The target is bacterial dihydrofolate reductase.

Target sequence: MLYSFVVAVASNGVIGRDNAVPWKIPEDMAFFKRVTMGKPMVMGRRTWDSIGHPLPGRTSIVVTTQREWPAPDGVLVAHSLKEARFFSELAGTVHGVDETSIIGGAEIFREALPFTNRIYFTEVHADIEGDVLFPAFDRSEWVESFREDCKASGDNPHDYSFVILERATALAE

Starting minibinder sequence: RRVERLLRVATRYVSPASDEEAIRAIAKVLRFLGVLTEDEVEEAERLSYEEAMEKFEEAERRYPRRLRR

Predicted complex (target, then binder):
């Protein structure tokens, strides 16, 4: 199973404010949908609360330490990333998919980074006020395999780029 | 064989204390994914480990492939 992040990050490292994405980029929403479609999709409970429903065509896996959290319909509840990886492997086997998308939040990204192979990294070219940061990582361990630079349009005032980062060296297991 | 893959997944990630725990863990996820019915889960939980894994493989074989309807 290949694990990938799907995330949009401001120039100052911000990914969220008050449990929400602090920008609206319709092209990034479309990119997110394309990348995650048909895959297991792993997220923390706060990211689930922000989305609010199971996204069609994906297997929604929510990680929480709350054993008593009432599981919403259409969600697999994991109480650790180890359990979320179990669910991802089974869903991938059933659906014939070998990639799992990890979509946040910051705590989930931080814990998953050691076993993640690829980052679908949308650069939002602005400093944005927010209280949630993408975890620090050693960019020199990652090779840029794709870049598409895009201009602000419509109601979105920010330039942005779609970037794919891949680990320079294969991860052990 | 997919059965062997399911076994490796159960052993690697859930560390079941018994065969019955491994069966329950796999059956629960297969139920969620729509591979098994609730009745099939109950039946599998009464089977030996080998019989349950054969039942899971049979059910997965019937499951519609993504590319065919």
């Amino acid at each position: 199973m290949l694990y990938s992040f799907v995330v949009a990050v401001a120039s100052n490292g911000v990914i969220g404010r008050d449990n929400a994405v602090p920008w609206k980029i319709p092209e990034d929403m479309a990119f997110f949908k394309r990348v995650t479609m048909g895959k297991p999709m792993v997220m923390g409970r706060r990211t689930w609360d922000s989305i609010g429903h199971p996204l069609p065509g994906r297997t929604s896996i929510v990680v929480t330490t709350q054993r008593e959290w009432p599981a919403p319909d259409g969600v697999l509840v994991a109480h650790s990333l180890k359990e979320a990886r179990f669910f991802s492997e089974l869903a991938g086997t059933v659906h014939g998919v070998d990639e799992t998308s990890i979509i946040g939040g910051a705590e989930i990204f931080r814990e998953a980074l050691p076993f993640t192979n690829r980052i679908y990294f949308t650069e939002v070219h602005a400093d944005i006020e927010g209280d949630v940061l993408f975890p620090a990582f050693d960019r020199s361990e990652w090779v840029e395999s794709f870049r598409e630079d895009c201009k602000a349009s419509g109601d979105n005032p920010h330039d942005y780029s779609f970037v794919i980062l891949e680990r320079a060296t294969a991860l052990a297991e | 064989r997919r059965v062997e893959r399911l076994l490796r997944v159960a052993t690697r990630y859930v560390s079941p204390a018994s065969d019955e725990e491994a069966i329950r863990a796999i059956a629960k996820v297969l139920r969620f994914l729509g591979v098994l019915t609730e009745d099939e889960v109950e039946e599998a939980e009464r089977l030996s480990y080998e019989e349950a894994m054969e039942k899971f493989e049979e059910a997965e074989r019937r499951y519609p492939r993504r590319l065919r309807r």

All structures and effects on binding described here come from computational prediction, not from laboratory measurement.

In the first trial, were the binder to take on serine in place of Ala25, the predicted result would be an improvement in binding. This second-helix residue rests against the target's Phe86 both before and after. Elsewhere, the binder's Arg5 loses its links to target Glu89 and Thr93, and its Tyr13 leaves target Lys82, so the contacts do not explain the gain. The variant becomes the parent, the best design so far and the base for further edits.

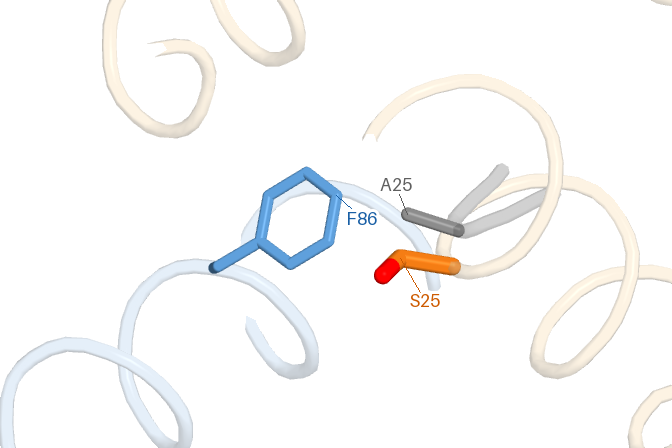
Serine in place of Ala25 beside target Phe86, with the old side chain in gray, the new one in orange and target residues in blue. In every panel, a dashed line is a polar contact in that particular model; the description keeps to bonds found in a majority of the models.

Bearing phenylalanine in place of Leu7, leucine in place of Val14 and valine in place of Phe32, the binder is predicted to bind much more strongly. Position 7 stays out of contact. Leu14, in a loop, reaches target Phe86 where the shorter valine had no steady hold, and Val32 covers target Gly74, Val75 and Leu76 just as the larger ring did. The binder's Arg2 and Leu6 now lie against target Val94, with Arg2 also hydrogen bonding to its backbone, while binder Ile26 and Val35 lose contacts. The binder may be seated better, though no single edit can be credited. All three carry forward in the new parent.

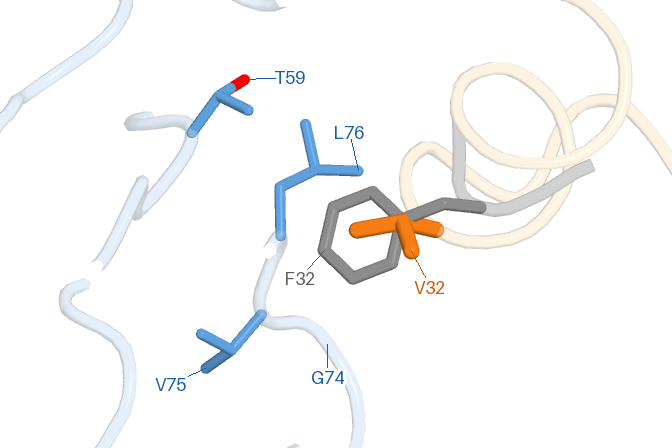
Valine in place of Phe32, with target Thr59, Gly74, Val75 and Leu76.

The variant with phenylalanine in place of both Leu6 and Val29 and isoleucine in place of Leu67 shows greatly reduced binding in the prediction. In the parent, Leu6 meets target Leu90, Thr93 and Val94, Val29 meets Leu76, Phe87 and Leu90, and the tail residue Leu67 meets Gly38, Gly57 and His95. The variant cannot be placed reliably on the target. Two added rings around Leu90 may be too bulky, and the parent stays.

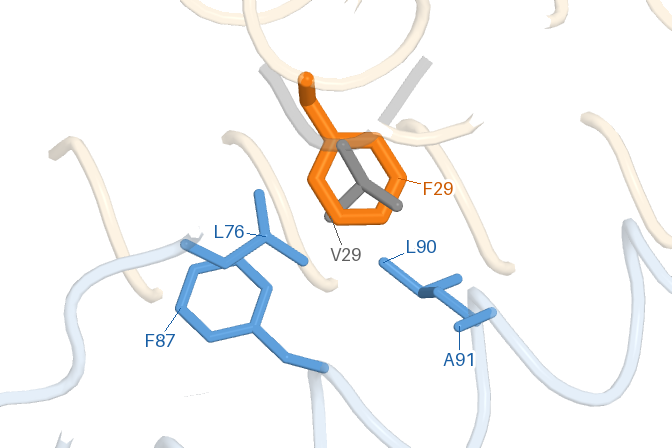
Phenylalanine in place of Val29, with target Leu76, Phe87, Leu90 and Ala91.

With leucine in place of Ile26 and valine in place of both Leu33 and Leu67, the computed affinity moves sharply downward. Position 26 lets go of target Leu90, and position 67 of Gly38, Gly57 and His95. Val33 keeps target Ala91, Val94 and His95 but falls short of Thr59, and the binder's Arg2 comes off Thr93 and Val94. Hydrophobic character alone appears insufficient without the right length and branching. The edits are dropped.

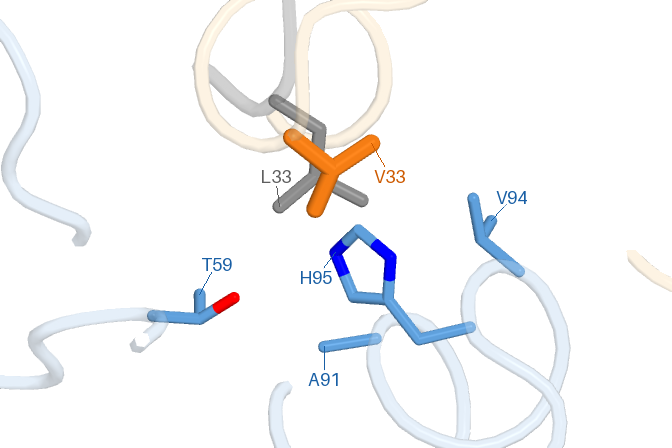
Valine in place of Leu33, with target Thr59, Ala91, Val94 and His95.

The variant carrying asparagine in place of Leu6, tyrosine in place of Arg12 and serine in place of Arg69 is expected to lose affinity. The polar Asn6 retains target Leu90 but not Thr93 or Val94. Tyr12 gives up a salt bridge to target Glu89 and only grazes Lys82, while Ser69 loses a faint touch on Met37. The binder's Arg5 takes over the bridge, but its Arg2 leaves Val94. Thinner nonpolar contact is a plausible cause, and the parent is kept.

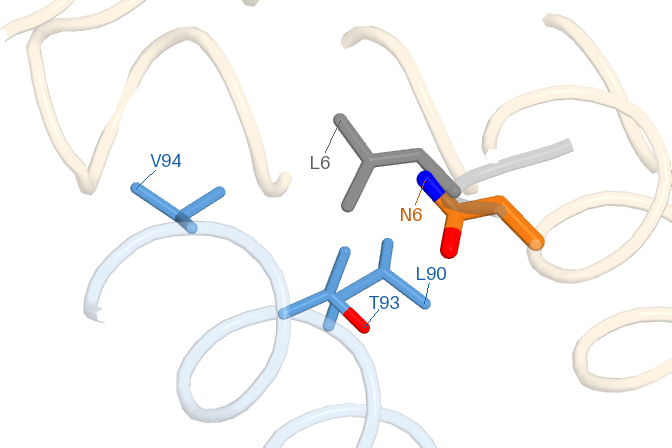
Asparagine in place of Leu6, with target Leu90, Thr93 and Val94.

When serine in place of Arg1 and alanine in place of both Glu57 and Arg66 are introduced into the parent, predicted binding is essentially unchanged. None of these positions holds a steady contact with the target before or after, which probably explains why their charges are dispensable. The edits are not kept.

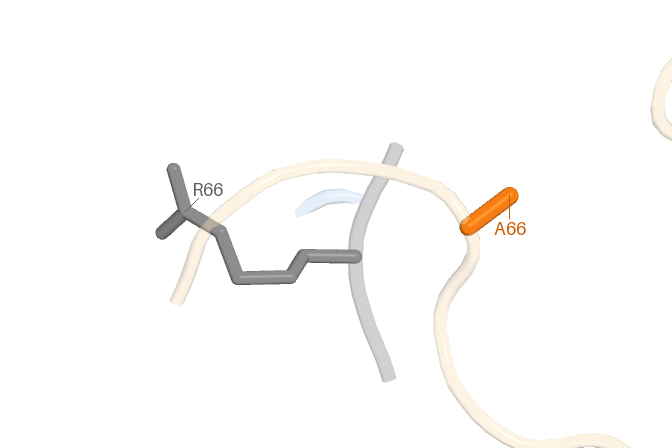
Alanine in place of Arg66, with the old binder laid onto the new pose and no target residue near enough to draw.

Were the binder to take on histidine in place of Leu6, leucine in place of Val29 and asparagine in place of Tyr63, the predicted result would be a large loss of binding. The edits disturb both sides of the parent's grip on target Leu90, and remove a loop tyrosine that lies against target Val94 and His95 and hydrogen bonds to the latter. No dependable binding arrangement emerges, so the damage cannot be apportioned. The parent stands.

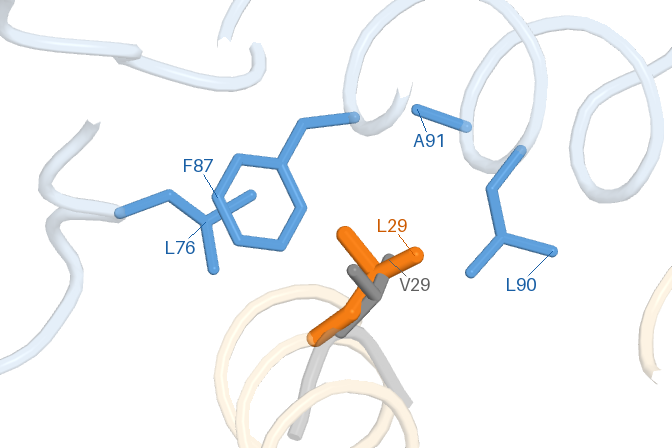
Leucine in place of Val29, with target Leu76, Phe87, Leu90 and Ala91.

Bearing phenylalanine in place of Leu14, isoleucine in place of Ser25 and alanine in place of Val29, the binder is modelled as binding far less strongly. Phe14 extends its reach from target Phe86 to Glu83 and Phe87, but Ile25 loses Phe86, and the small Ala29 keeps Phe87 without Leu76 or Leu90. The binder's Arg2 and Leu6 also leave target Val94. Extra contact at the edge seemingly cannot offset a less filled center, and the variant is set aside.

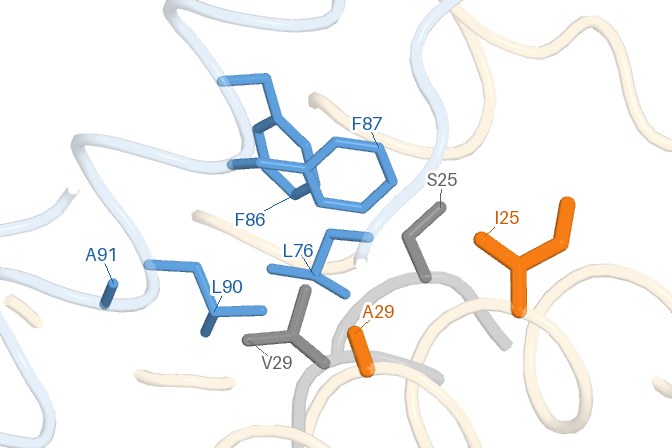
Alanine in place of Val29 and isoleucine in place of Ser25, with target Leu76, Phe86, Phe87, Leu90 and Ala91.

The variant with leucine in place of Ala22 shows reduced predicted binding. Neither side chain makes steady contact with the target from this second-helix position. Even so, the binder's Arg2 and Leu6 stop nestling against target Val94, and the salt bridge to target Glu89 passes from Arg12 to Arg5. The added bulk may act indirectly, by altering how the binder's helices sit together. Ala22 stays.

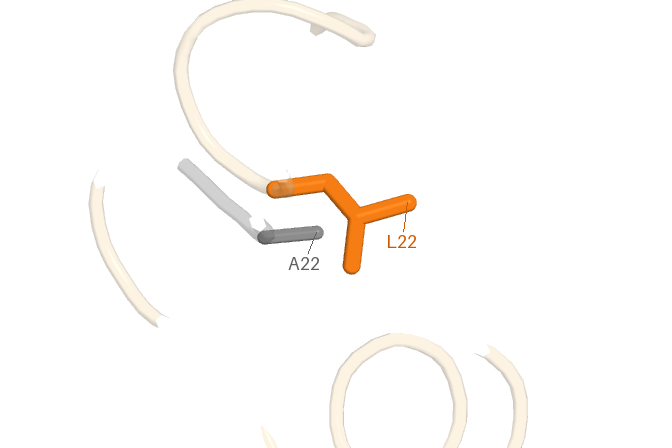
Leucine in place of Ala22, with no target residue near enough to draw.

With phenylalanine in place of both Val32 and Leu33 and glutamate in place of Arg65, the computed affinity moves far downward. Phe32 touches the same target residues as valine, Phe33 adds Leu76 to the leucine's partners, and Glu65 loses a light touch on Val94 and His95. The binder shifts, gaining contact at target Glu83 and Phe86 while its Arg2 and Leu6 come off Val94. The adjacent rings may wedge it out of position. None of the edits is retained.

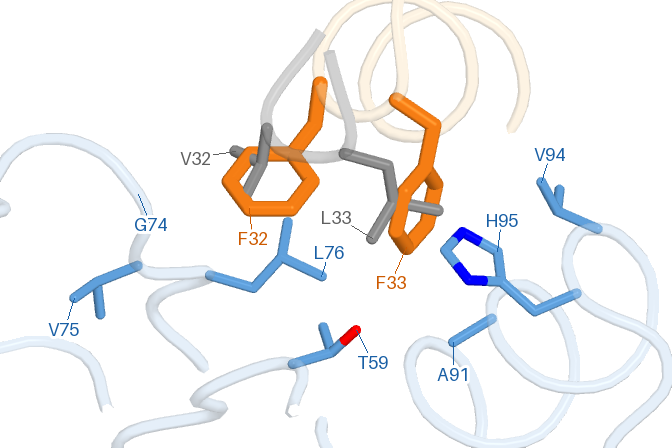
Phenylalanine in place of Leu33 and Val32, with target Thr59, Gly74, Val75, Leu76, Ala91, Val94 and His95.

The variant carrying methionine in place of Leu6, glutamate in place of Val29 and tyrosine in place of Leu67 is expected to lose a great deal of affinity. Met6 misses target Val94, as does the binder's Arg2. Tyr67 keeps the leucine's contacts and adds a hydrogen bond to target Thr59. Glu29 still meets target Leu76, Phe87 and Leu90, but burying a carboxylate among nonpolar side chains is usually costly and may outweigh that bond. The parent is unchanged.

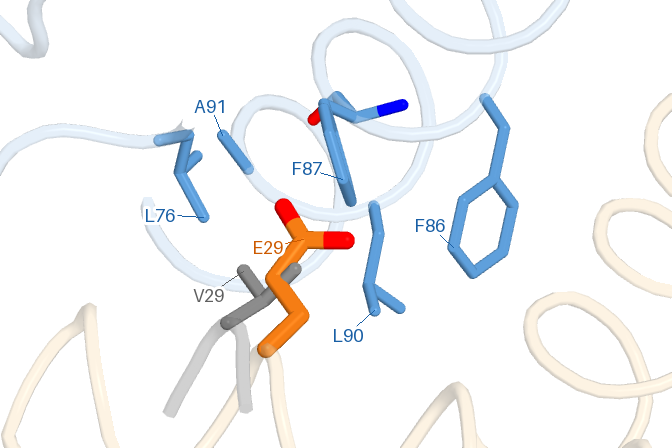
Glutamate in place of Val29, with target Leu76, Phe86, Phe87, Leu90 and Ala91.

When aspartate in place of Pro16, methionine in place of Glu60 and glutamate in place of Arg65 enter the parent, predicted binding stays about the same. Position 16 remains clear of the target, and Glu65 only brushes target His95. Met60, in the fourth helix, settles against target Val94, which the glutamate hardly reached. This may compensate for binder Arg2 and Leu6 no longer resting on Val94, and for Tyr13 losing its hydrogen bond to target Glu89. The edits are not adopted.

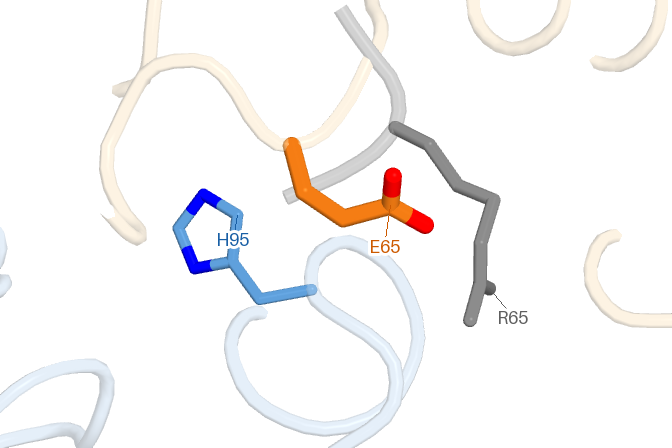
Glutamate in place of Arg65, with target His95.

Were the binder to take on valine in place of Ala10, the predicted result would be a large loss of binding. Both side chains touch target Phe86 from the first helix, but with valine the binder's Arg12 and Tyr13 lose their salt bridge and hydrogen bond to target Glu89. The space probably has room for little more than a methyl group, so a branched residue may nudge the helix away. Ala10 stays.

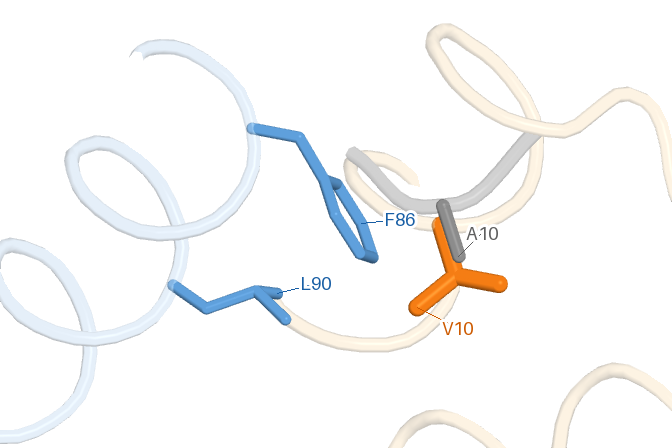
Valine in place of Ala10, with target Phe86 and Leu90.

Bearing tryptophan in place of Arg2, valine in place of Leu14 and tyrosine in place of Arg69, the binder is predicted to bind less strongly. Trp2 still covers target Thr93 and Val94 but lacks the arginine's backbone hydrogen bond. Val14 loses target Phe86, and Tyr69 merely skims Gly38 and Lys39 instead of Met37. The binder's Tyr13 also trades target Arg85 and Glu89 for Glu83. Any of these losses could contribute, and the parent is kept.

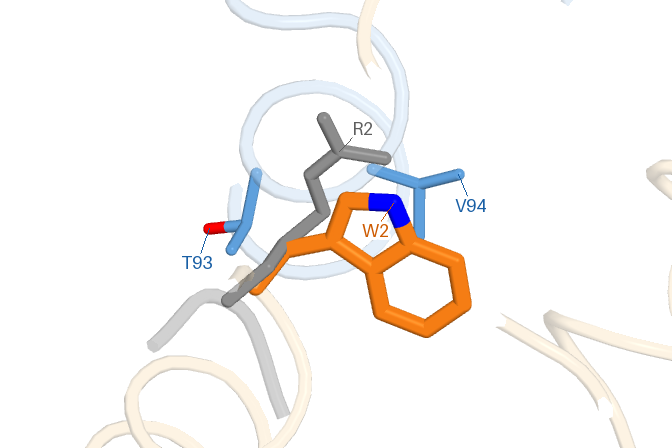
Tryptophan in place of Arg2, with target Thr93 and Val94.

The variant with only glutamate in place of Arg65 shows essentially unchanged binding in the prediction. The arginine's marginal contact with target Val94 and His95 disappears, as does that of binder Ile26 with target Leu90. Charge reversal is tolerated here, suggesting that the large loss in the trial with Phe32 and Phe33 came from the rings. The edit is not carried forward.

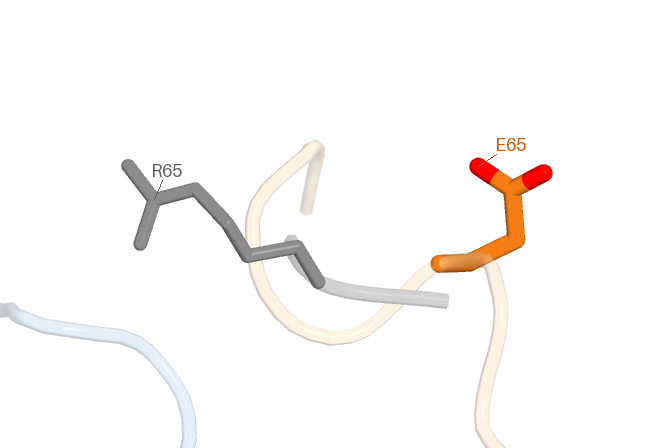
Glutamate in place of Arg65, with the old binder laid onto the new pose and no target residue near enough to draw.

With isoleucine in place of Leu6, the computed affinity moves steeply downward. Ile6 keeps target Leu90 and Thr93 but misses Val94. The binder shifts, its Arg2 leaving Val94 and its Val9 leaving Leu90. Since the two side chains are isomers, shape is the likely cause: branching next to the backbone seems to fit less well than leucine's more distant fork. Leu6 stays.

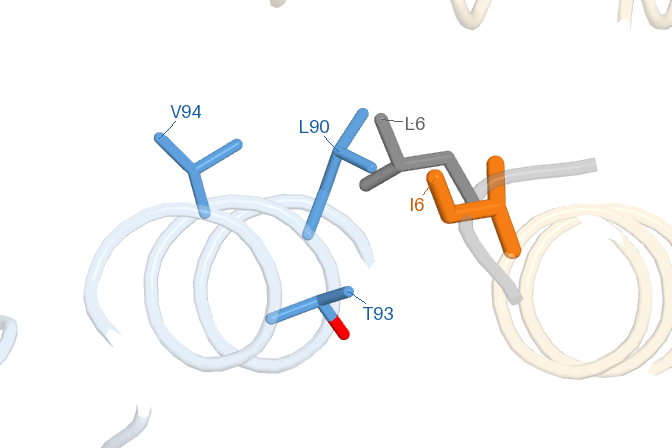
Isoleucine in place of Leu6, with target Leu90, Thr93 and Val94.

The variant carrying glutamate in place of Arg2 is expected to lose much of its affinity. Arginine lies along target Thr93 and Val94 and hydrogen bonds to the Val94 backbone, whereas glutamate only grazes Thr93. Binder Leu6 also leaves Val94, and Arg12 and Tyr13 release target Glu89, though Arg5 bridges to it instead. A shorter, acidic side chain presumably cannot replace arginine as a donor to the backbone carbonyl. The edit is dropped.

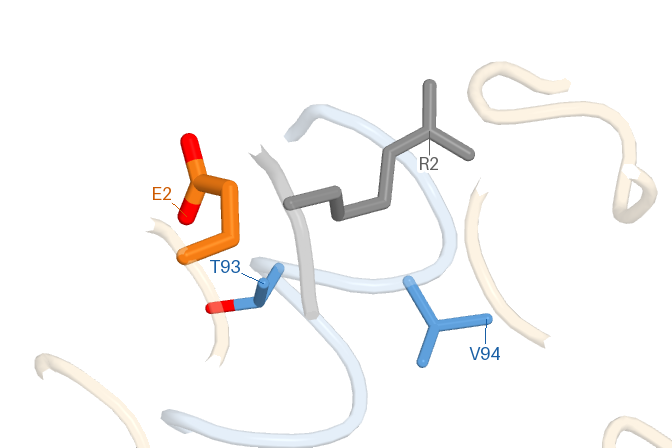
Glutamate in place of Arg2, with target Thr93 and Val94.

The best design overall is the parent formed in the second trial, with Phe7, Leu14, Ser25 and Val32. It is predicted to bind far better than the starting design, through a confidently modelled interface.

Final sequence: RRVERLFRVATRYLSPASDEEAIRSIAKVLRVLGVLTEDEVEEAERLSYEEAMEKFEEAERRYPRRLRR

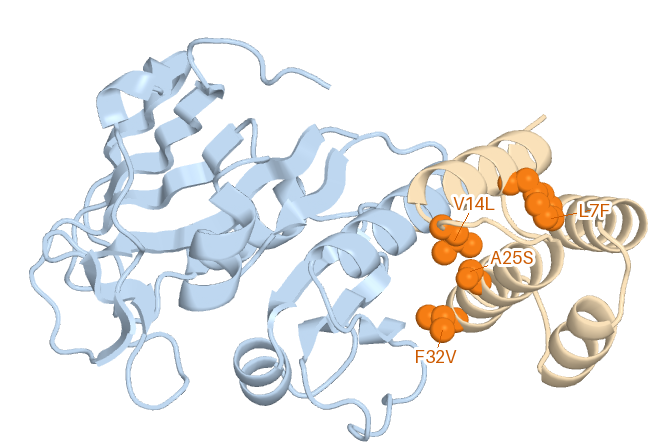
The whole final complex, with the target in pale blue, the binder in pale orange and side chains that differ from the start as orange spheres.

The predictions favor a closely fitted, mostly aliphatic surface against the target helix bearing Phe86, Phe87, Leu90 and Val94. Single edits give the clearest support for leucine at binder position 6, a residue as small as alanine at 10, arginine at 2 and serine over alanine at 25. Combined edits suggest, less firmly, leucine at 14, valine at 29 and 32, and leucine at 33. Toward the binder's tail, Tyr63 and Leu67 cover target His95, while on the first helix Arg12 and Tyr13 supply polar partners for target Glu89. Every placed variant that loses the hydrogen bond from Arg2 to the Val94 backbone is predicted to bind less well.

The predictions disfavor extra bulk at binder positions 10 and 22, isoleucine at 6 and an acid at 2. Aromatic, polar or shortened replacements at 6, 29 and 33 also fare poorly, though only tested in combination. Positions 1, 16, 57, 60, 65 and 66 tolerate the changes tried, with no predicted gain.